User: What is the target, and where does the binder sit?

Expert: The target is ribonuclease VapC from the Terrabacteria group. The site is largely helical, with nonpolar residues among polar and charged ones. Every structure and binding effect discussed here is predicted by computation, not measured.

User: The binder is a nanobody, and numbering runs sequentially along each chain.

Target: MSKVLVDTSVVNRFSNDLVGIELEDAIEAGDVAVCAPVIYEVCVSARSAEHLAHLRRRFGALPQVRIHQATFDRALEVQEVLADRGQHRAVSLADLLIAAAAEAAGVPVVHYDADFDLIASVTGQDTAWVVPRGLID

Starting binder: QVQLVESGGGLVQSGDSLRLSCTASGRISSFNIVGWYRQAPGKRRELVADIVSPRLIYYADSVKGRFTISRDNTKDTVYLQMNSLKPEDTAVYYCNAFDFRRREEYWGKGTQVTVSS

Predicted structure:
Amino acid sequence: MSKVLVDTSVVNRFSNDLVGIELEDAIEAGDVAVCAPVIYEVCVSARSAEHLAHLRRRFGALPQVRIHQATFDRALEVQEVLADRGQHRAVSLADLLIAAAAEAAGVPVVHYDADFDLIASVTGQDTAWVVPRGLID
Amino acid sequence: QVQLVESGGGLVQSGDSLRLSCTASGRISSFNIVGWYRQAPGKRRELVADIVSPRLIYYADSVKGRFTISRDNTKDTVYLQMNSLKPEDTAVYYCNAFDFRRREEYWGKGTQVTVSS
Repeated sequence: MSKVLVDTSVVNRFSNDLVGIELEDAIEAGDVAVCAPVIYEVCVSARSAEHLAHLRRRFGALPQVRIHQATFDRALEVQEVLADRGQHRAVSLADLLIAAAAEAAGVPVVHYDADFDLIASVTGQDTAWVVPRGLID
Repeated sequence: QVQLVESGGGLVQSGDSLRLSCTASGRISSFNIVGWYRQAPGKRRELVADIVSPRLIYYADSVKGRFTISRDNTKDTVYLQMNSLKPEDTAVYYCNAFDFRRREEYWGKGTQVTVSS
């Protein structure tokens, strides 16, 4: 598998053995990327400045997909299309930015979050559940 | 409530090895990061090593190549194998576990490691 962008739901499950098995070869090869929205969401969990610095080092060492103004512009376009369907409240800003960054980089989003199925219904971009939906919490 | 119980500390001589264990009570396959901190008298607590998965492990520079961390989710246990111990490794070693999703952090009470020259 070529480079993929993982969302926050996958990063939060890296310690799950099934997710670990699924991603271990790709992590070893340097093919699992994150982006700034993912890092921010993980780092919100920190209980101290020391813990936050450690999380930044740990997850900031993974390959990065960059966020630009164009990424925000695309996220707004997708939000508008979702609004035409009455669905714009169903997805977060972070999900829209992650999806837009992956789309611009030409890589799939690997996730454990049904919101990416909804976003892909608008963009047609490649998304995948890291393990079958319902298999894990 | 989760309790973390450390074992394996003690008094050893420079060059010796010790293996620390930390077992969680009554639960856990879902802690995102588990690891070991240490605190010497008069010093700040410092991160020694932690593990998310076998491919995502961190070691402090001062212990890299000498210490090995592992976790066994089926036994709710994290291990720290400490080889080539030095007097500067003398500290209380604390087990730490953190759940990102619930924002819950747990600390053990610590186990003393003393390395004499």

The first mutant is V52->D/R55->K/Y58->W/F98->Y. In CDR2, V52 touches target F14, R55 pairs with target E24 and E28, and Y58 lies against target H54 and R58. In CDR3, F98 meets target S45, R47 and H51. Is predicted binding tighter or looser?

Expert: Looser than the starting design, by prediction, with no reliable pose. Putting a charge beside target F14 may be costly, but the four replacements cannot be separated.

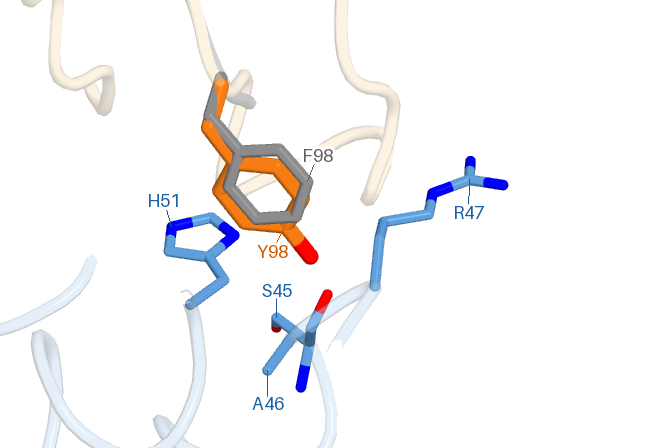
F98->Y overlaid on the earlier pose near target S45, R47 and H51, with the old side chain gray, the new one orange and target residues blue. Here and below, any dashes link polar atoms that lie close in one sampled model; the text counts only contacts that most of the models share.

User: Is Y58->N/F98->L/R101->L/E105->M expected to make the binder stick better? Besides those two aromatics, it changes CDR3's R101, touching target N12 near R13, and E105, grazing target R47 and H51.

Expert: No, predicted binding is far worse, and the placement is uncertain. Losing two rings plausibly removes useful contact surface.

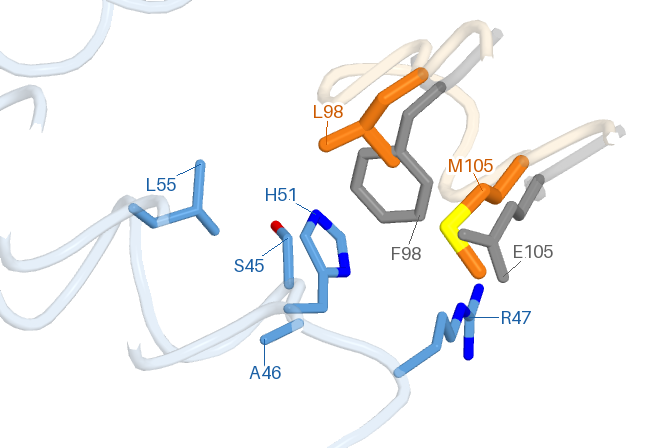
F98->L and E105->M near target S45, R47, H51 and L55.

User: Is N32->S/R55->W/R102->T enhancing, neutral or detrimental? CDR1's N32 hydrogen-bonds to the target N12 backbone, R55 has its salt bridges and touches target I27, and CDR3's R102 has no lasting contact.

Expert: Enhancing, as modelled, so this becomes the running best. W55 rests against target F14 and I27, S32 only brushes the target, and T102 stays clear. Binder L56, I57 and E105 gain contacts too. Covering a nonpolar patch may outweigh the lost salt bridges, though tryptophan is not tested alone.

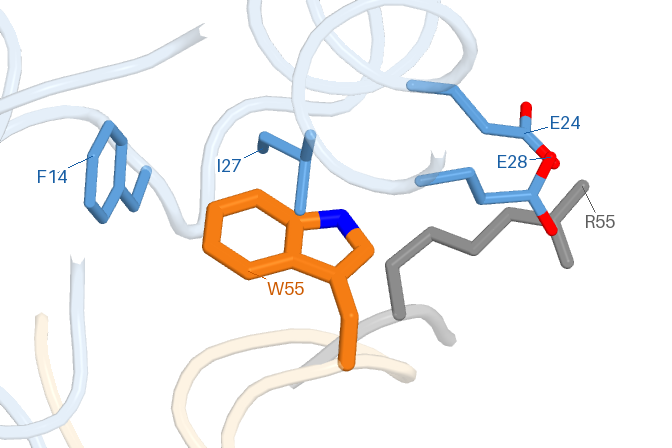
R55->W with target F14, E24, I27 and E28.

User: Is R27->L/S32->Q/F100->D/R101->Q predicted to bind better or worse than the running best? CDR1's R27 has no regular partner, S32 brushes target N12 and S15, and R101 touches target N12. CDR3's F100 sits among target N12, V42, L55 and F59.

Expert: Far worse, according to the prediction, and no dependable pose emerges. Aspartate in the mostly greasy surroundings of F100 is a reasonable suspect, although the other replacements may contribute.

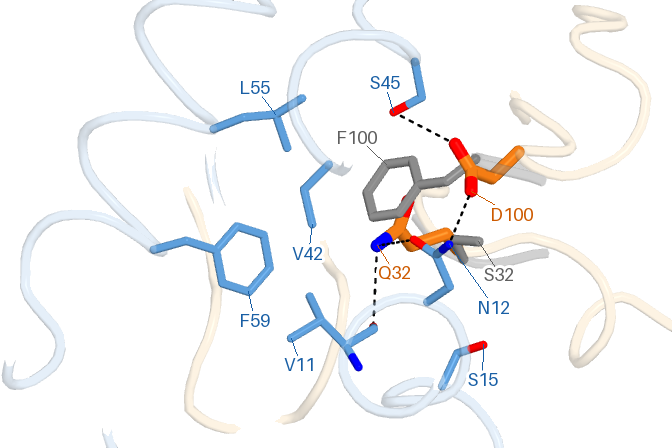
F100->D and S32->Q near target N12, S15, V42, L55 and F59.

User: Does F98->Q alone make the modelled association less stable? The ring currently lies against target S45 and R47.

Expert: Yes, the computed association is much less stable, with no clear placement. Glutamine probably cannot replace the flat face that phenylalanine offers the target's arginine.

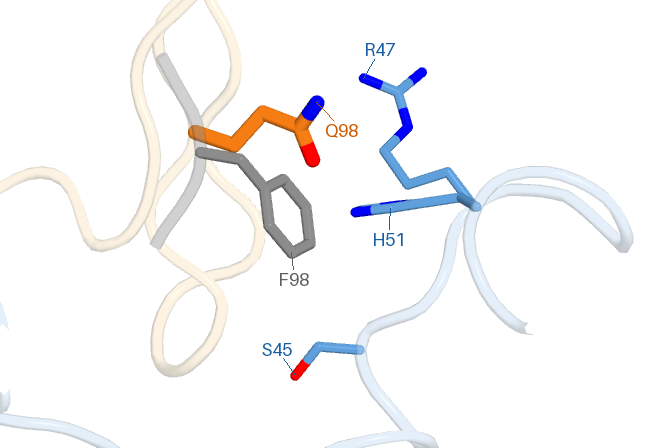
F98->Q near target S45, R47 and H51.

User: Would swapping the running best for F98->P, at that same contact, improve our hit?

Expert: No, it is a large predicted setback, again without a trustworthy pose. Proline removes the aromatic face and may also distort CDR3. Both single replacements suggest that the ring matters.

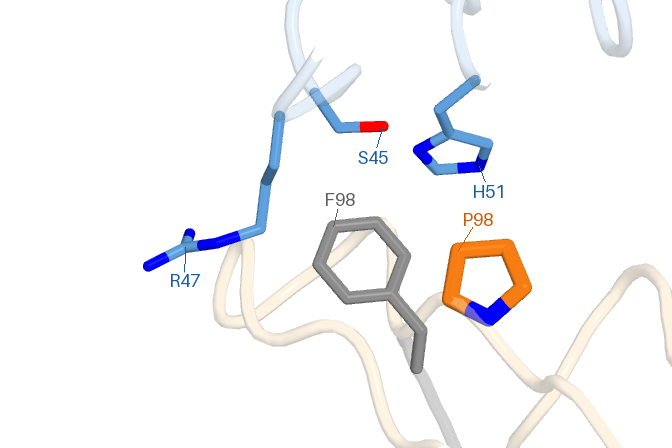
F98->P near target S45, R47 and H51.

User: R101 touches target N12 and sits near the like charge of target R13. Is R101->N expected to bind more tightly or more loosely?

Expert: More loosely, in the model. N101 keeps touching target N12 and adds a hydrogen bond to it, but binder I57 loses its backbone bond to target R58. Simply removing the positive charge appears insufficient.

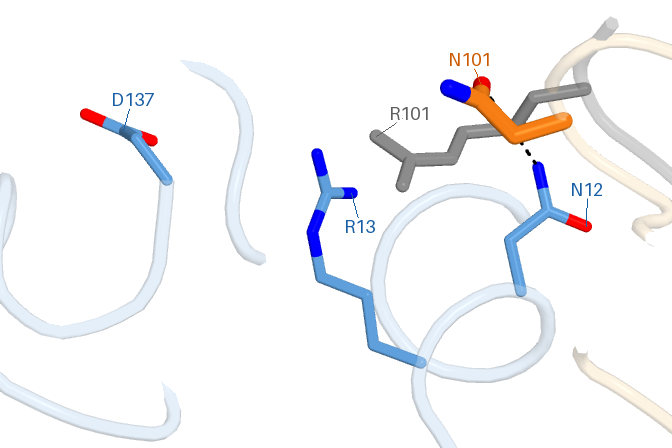
R101->N with target N12, R13 and D137.

User: Does I28->L/P54->S/R101->E/E104->D improve computed binding? R101 is as before, while I28 in CDR1, P54 in CDR2 and E104 in CDR3 have no persistent target contact.

Expert: Yes, predicted binding improves, and all four carry forward in the running best. E101 forms a salt bridge with target R13, while the other three stay out of contact. Binder S32 gains a hydrogen bond to the target N12 backbone, and I57 loses its bond. Turning repulsion into attraction is a likely explanation, though this mutant does not isolate it.

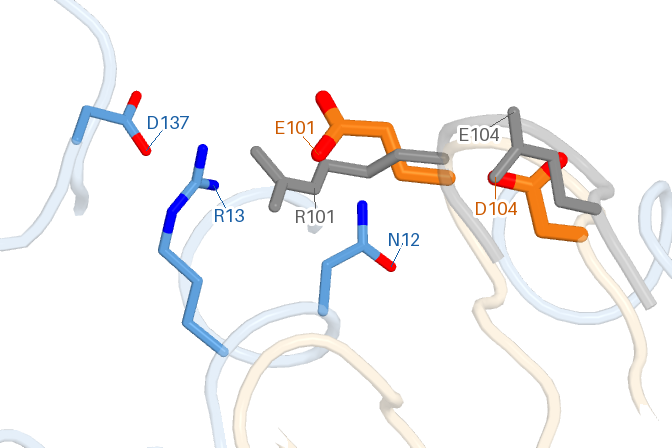
R101->E and E104->D near target N12, R13 and D137.

User: How would you classify V52->W/Y58->S/R103->H/E105->Q? V52 touches target F14, and Y58 meets target H54 and R58. In CDR3, R103 touches target S45, and E105 now pairs with target R47.

Expert: Strongly detrimental, by prediction, with the pose unresolved. Crowding at position 52, a missing ring at 58 and a lost charge pair could each play a part.

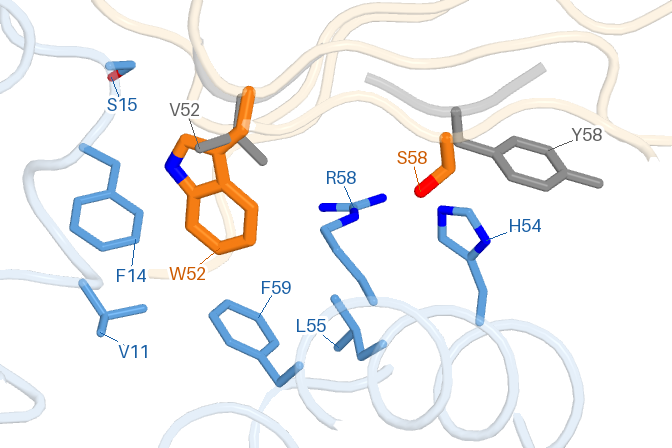
V52->W and Y58->S near target F14, S15, H54 and R58.

User: Is E101->Q, at the salt bridge to target R13, predicted to bind better or worse?

Expert: It is expected to bind worse than the running best. Q101 only skims target N12 and R13. Glutamine keeps roughly the same shape without the charge, which supports a real role for the salt bridge.

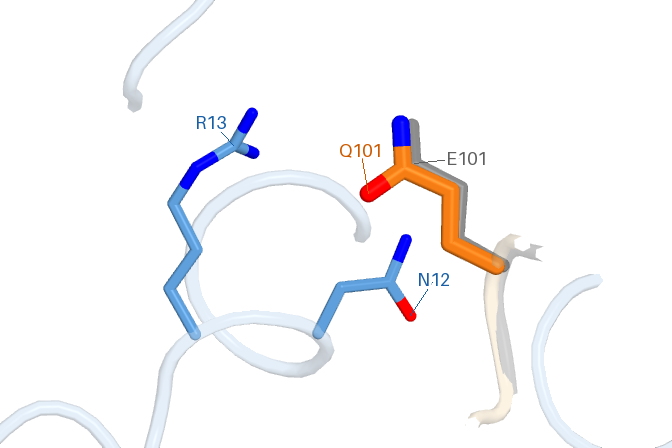
E101->Q with target N12 and R13.

User: Does S29->N/I33->V/V52->L destabilize the predicted association? In CDR1, the S29 backbone bonds to target S15 and I33 grazes target R58. V52 still meets target F14.

Expert: Yes, modelled stability falls greatly. N29 keeps the backbone bond, V33 has no consistent contact, and L52 trades target F14 for a backbone bond with target S15. Leucine may fit less well than valine, but these contacts do not clearly explain so large a loss.

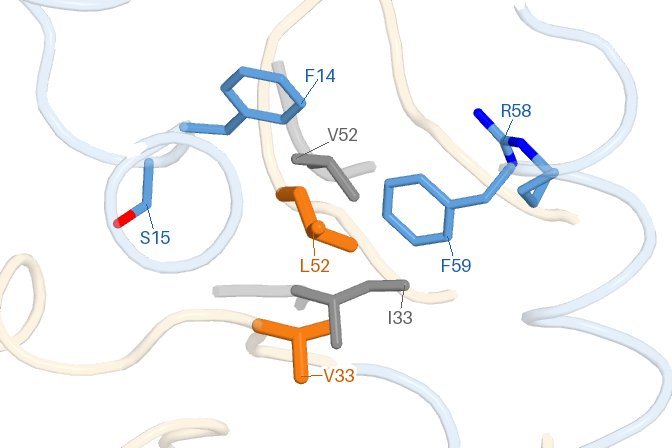
V52->L and I33->V near target F14, S15, R58 and F59.

User: Would S53->N/L56->D/F98->Y/R103->T improve our hit? In CDR2, S53 brushes target F14, and L56 nestles against target F14, R58 and F59. F98 touches target S45, R47 and H51, and R103 meets target S45.

Expert: No, the prediction is a major setback, with no credible placement. Aspartate probably suits the two target phenylalanines poorly. Tyrosine at 98 has appeared only alongside other replacements, so its own effect is unknown.

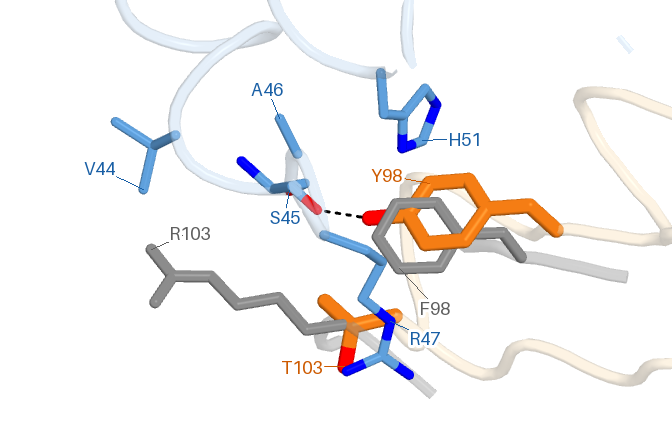
F98->Y and R103->T near target V44, S45, R47 and H51.

User: I33 makes only a glancing contact with target R58. Is I33->S expected to bind more tightly or more loosely?

Expert: Far more tightly, by prediction, making it the running best. S33 has no stable target contact, but the pose shifts. Binder framework L47 moves from target H54 to target R47 and H51, and binder S53 settles against target F14. Binder D50 loses its bonds to target H54 and R58. The smaller side chain may let the nanobody seat differently, an indirect effect.

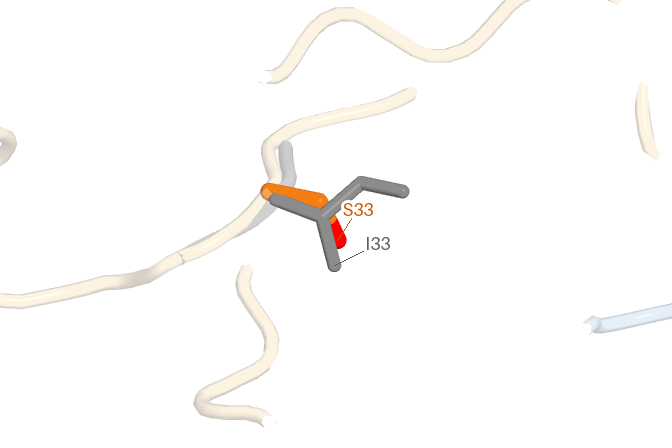
I33->S, with the old binder overlaid on the new pose and no target residue close enough to draw.

User: CDR2's D50 now only grazes target H51. Is D50->S predicted to make the binder stick better?

Expert: No, computed binding is far worse, and the pose becomes uncertain. So light a contact does not explain this. Aspartate may help hold the binder's own shape.

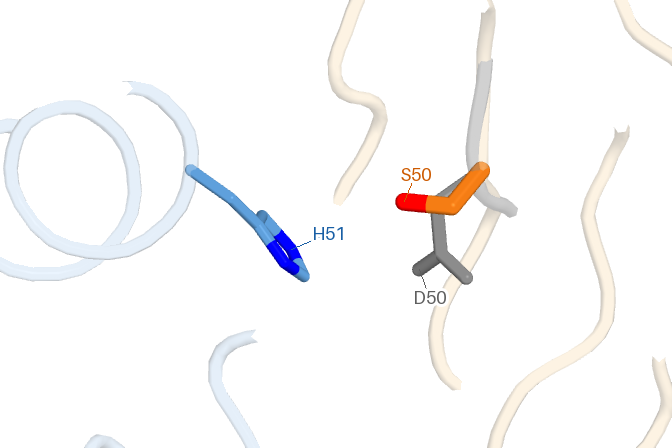
D50->S overlaid on the earlier pose near target H51.

User: And D50->E, at the same light contact: enhancing, neutral or detrimental?

Expert: Strongly detrimental, as predicted. E50 hydrogen-bonds to target H51 and H54, while binder L56 loses contact with target L55. Keeping the charge is apparently not enough, and aspartate's particular length may matter too.

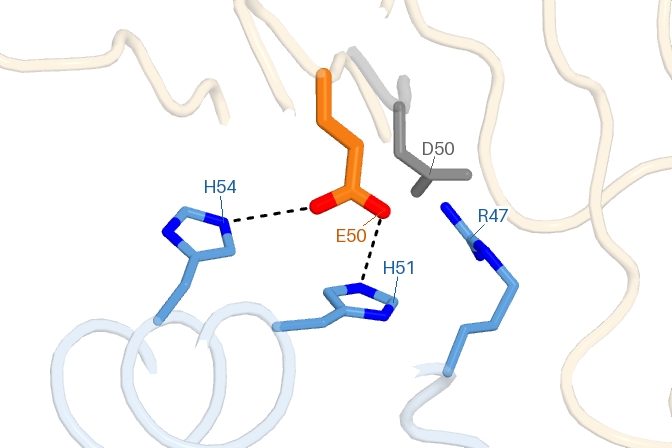
D50->E with target R47, H51 and H54.

User: Is F31->W/R103->L/E105->T predicted to bind better or worse? CDR1's F31 bonds through its backbone to target S15, R103 hydrogen-bonds to target S45, and E105 pairs with target R47.

Expert: Far worse than the running best, in the model. W31 reaches target V11, N12, F14 and V42, and binder S30 gains contacts. However, L103 merely touches target S45, T105 loses the salt bridge, and binder S29, S32 and L47 each lose a contact. The new interactions seem not to repay those losses.

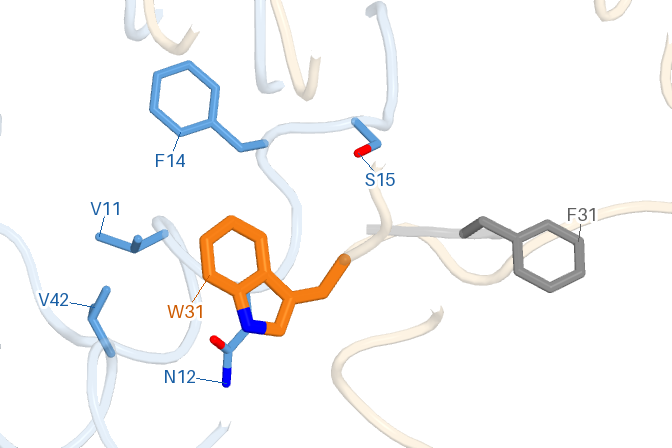
F31->W with target V11, N12, F14, S15 and V42, the old binder overlaid on the new pose.

User: Which design is best overall?

Expert: The one carrying I28->L/N32->S/I33->S/P54->S/R55->W/R101->E/R102->T/E104->D. It has a confidently modelled interface and is predicted to bind far better than the start.

Final binder: QVQLVESGGGLVQSGDSLRLSCTASGRLSSFSSVGWYRQAPGKRRELVADIVSSWLIYYADSVKGRFTISRDNTKDTVYLQMNSLKPEDTAVYYCNAFDFETRDEYWGKGTQVTVSS

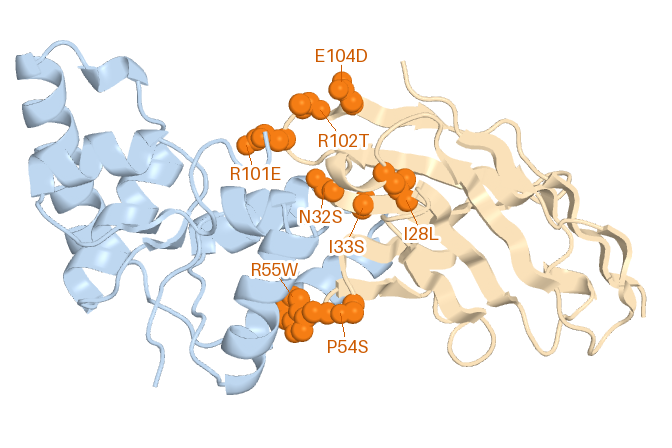
The final complex, with the target pale blue, the binder pale orange and changed side chains as orange spheres.

User: What does this target want from a binder?

Expert: The predictions favor nonpolar coverage from CDR2 and complementary charges from CDR3. Binder V52, W55 and L56 together cover target F14, I27, L55 and F59, while binder Y58 lies against target H51 and H54. CDR1 adds hydrogen bonds around target N12 and S15.

Single replacements give the firmest evidence, favoring phenylalanine at binder 98 against target R47, glutamate at 101 facing target R13, a small serine at 33 and aspartate at 50. Combined replacements more tentatively favor keeping binder F100, and E105 paired with target R47.

The predictions suggest avoiding acids at binder 52, 56 and 100, losing the ring at 98, and neutralizing the glutamate at 101. They also caution against judging by contacts alone, since added hydrogen bonds can accompany weaker predicted binding, and a residue that hardly meets the target can change how the whole binder sits.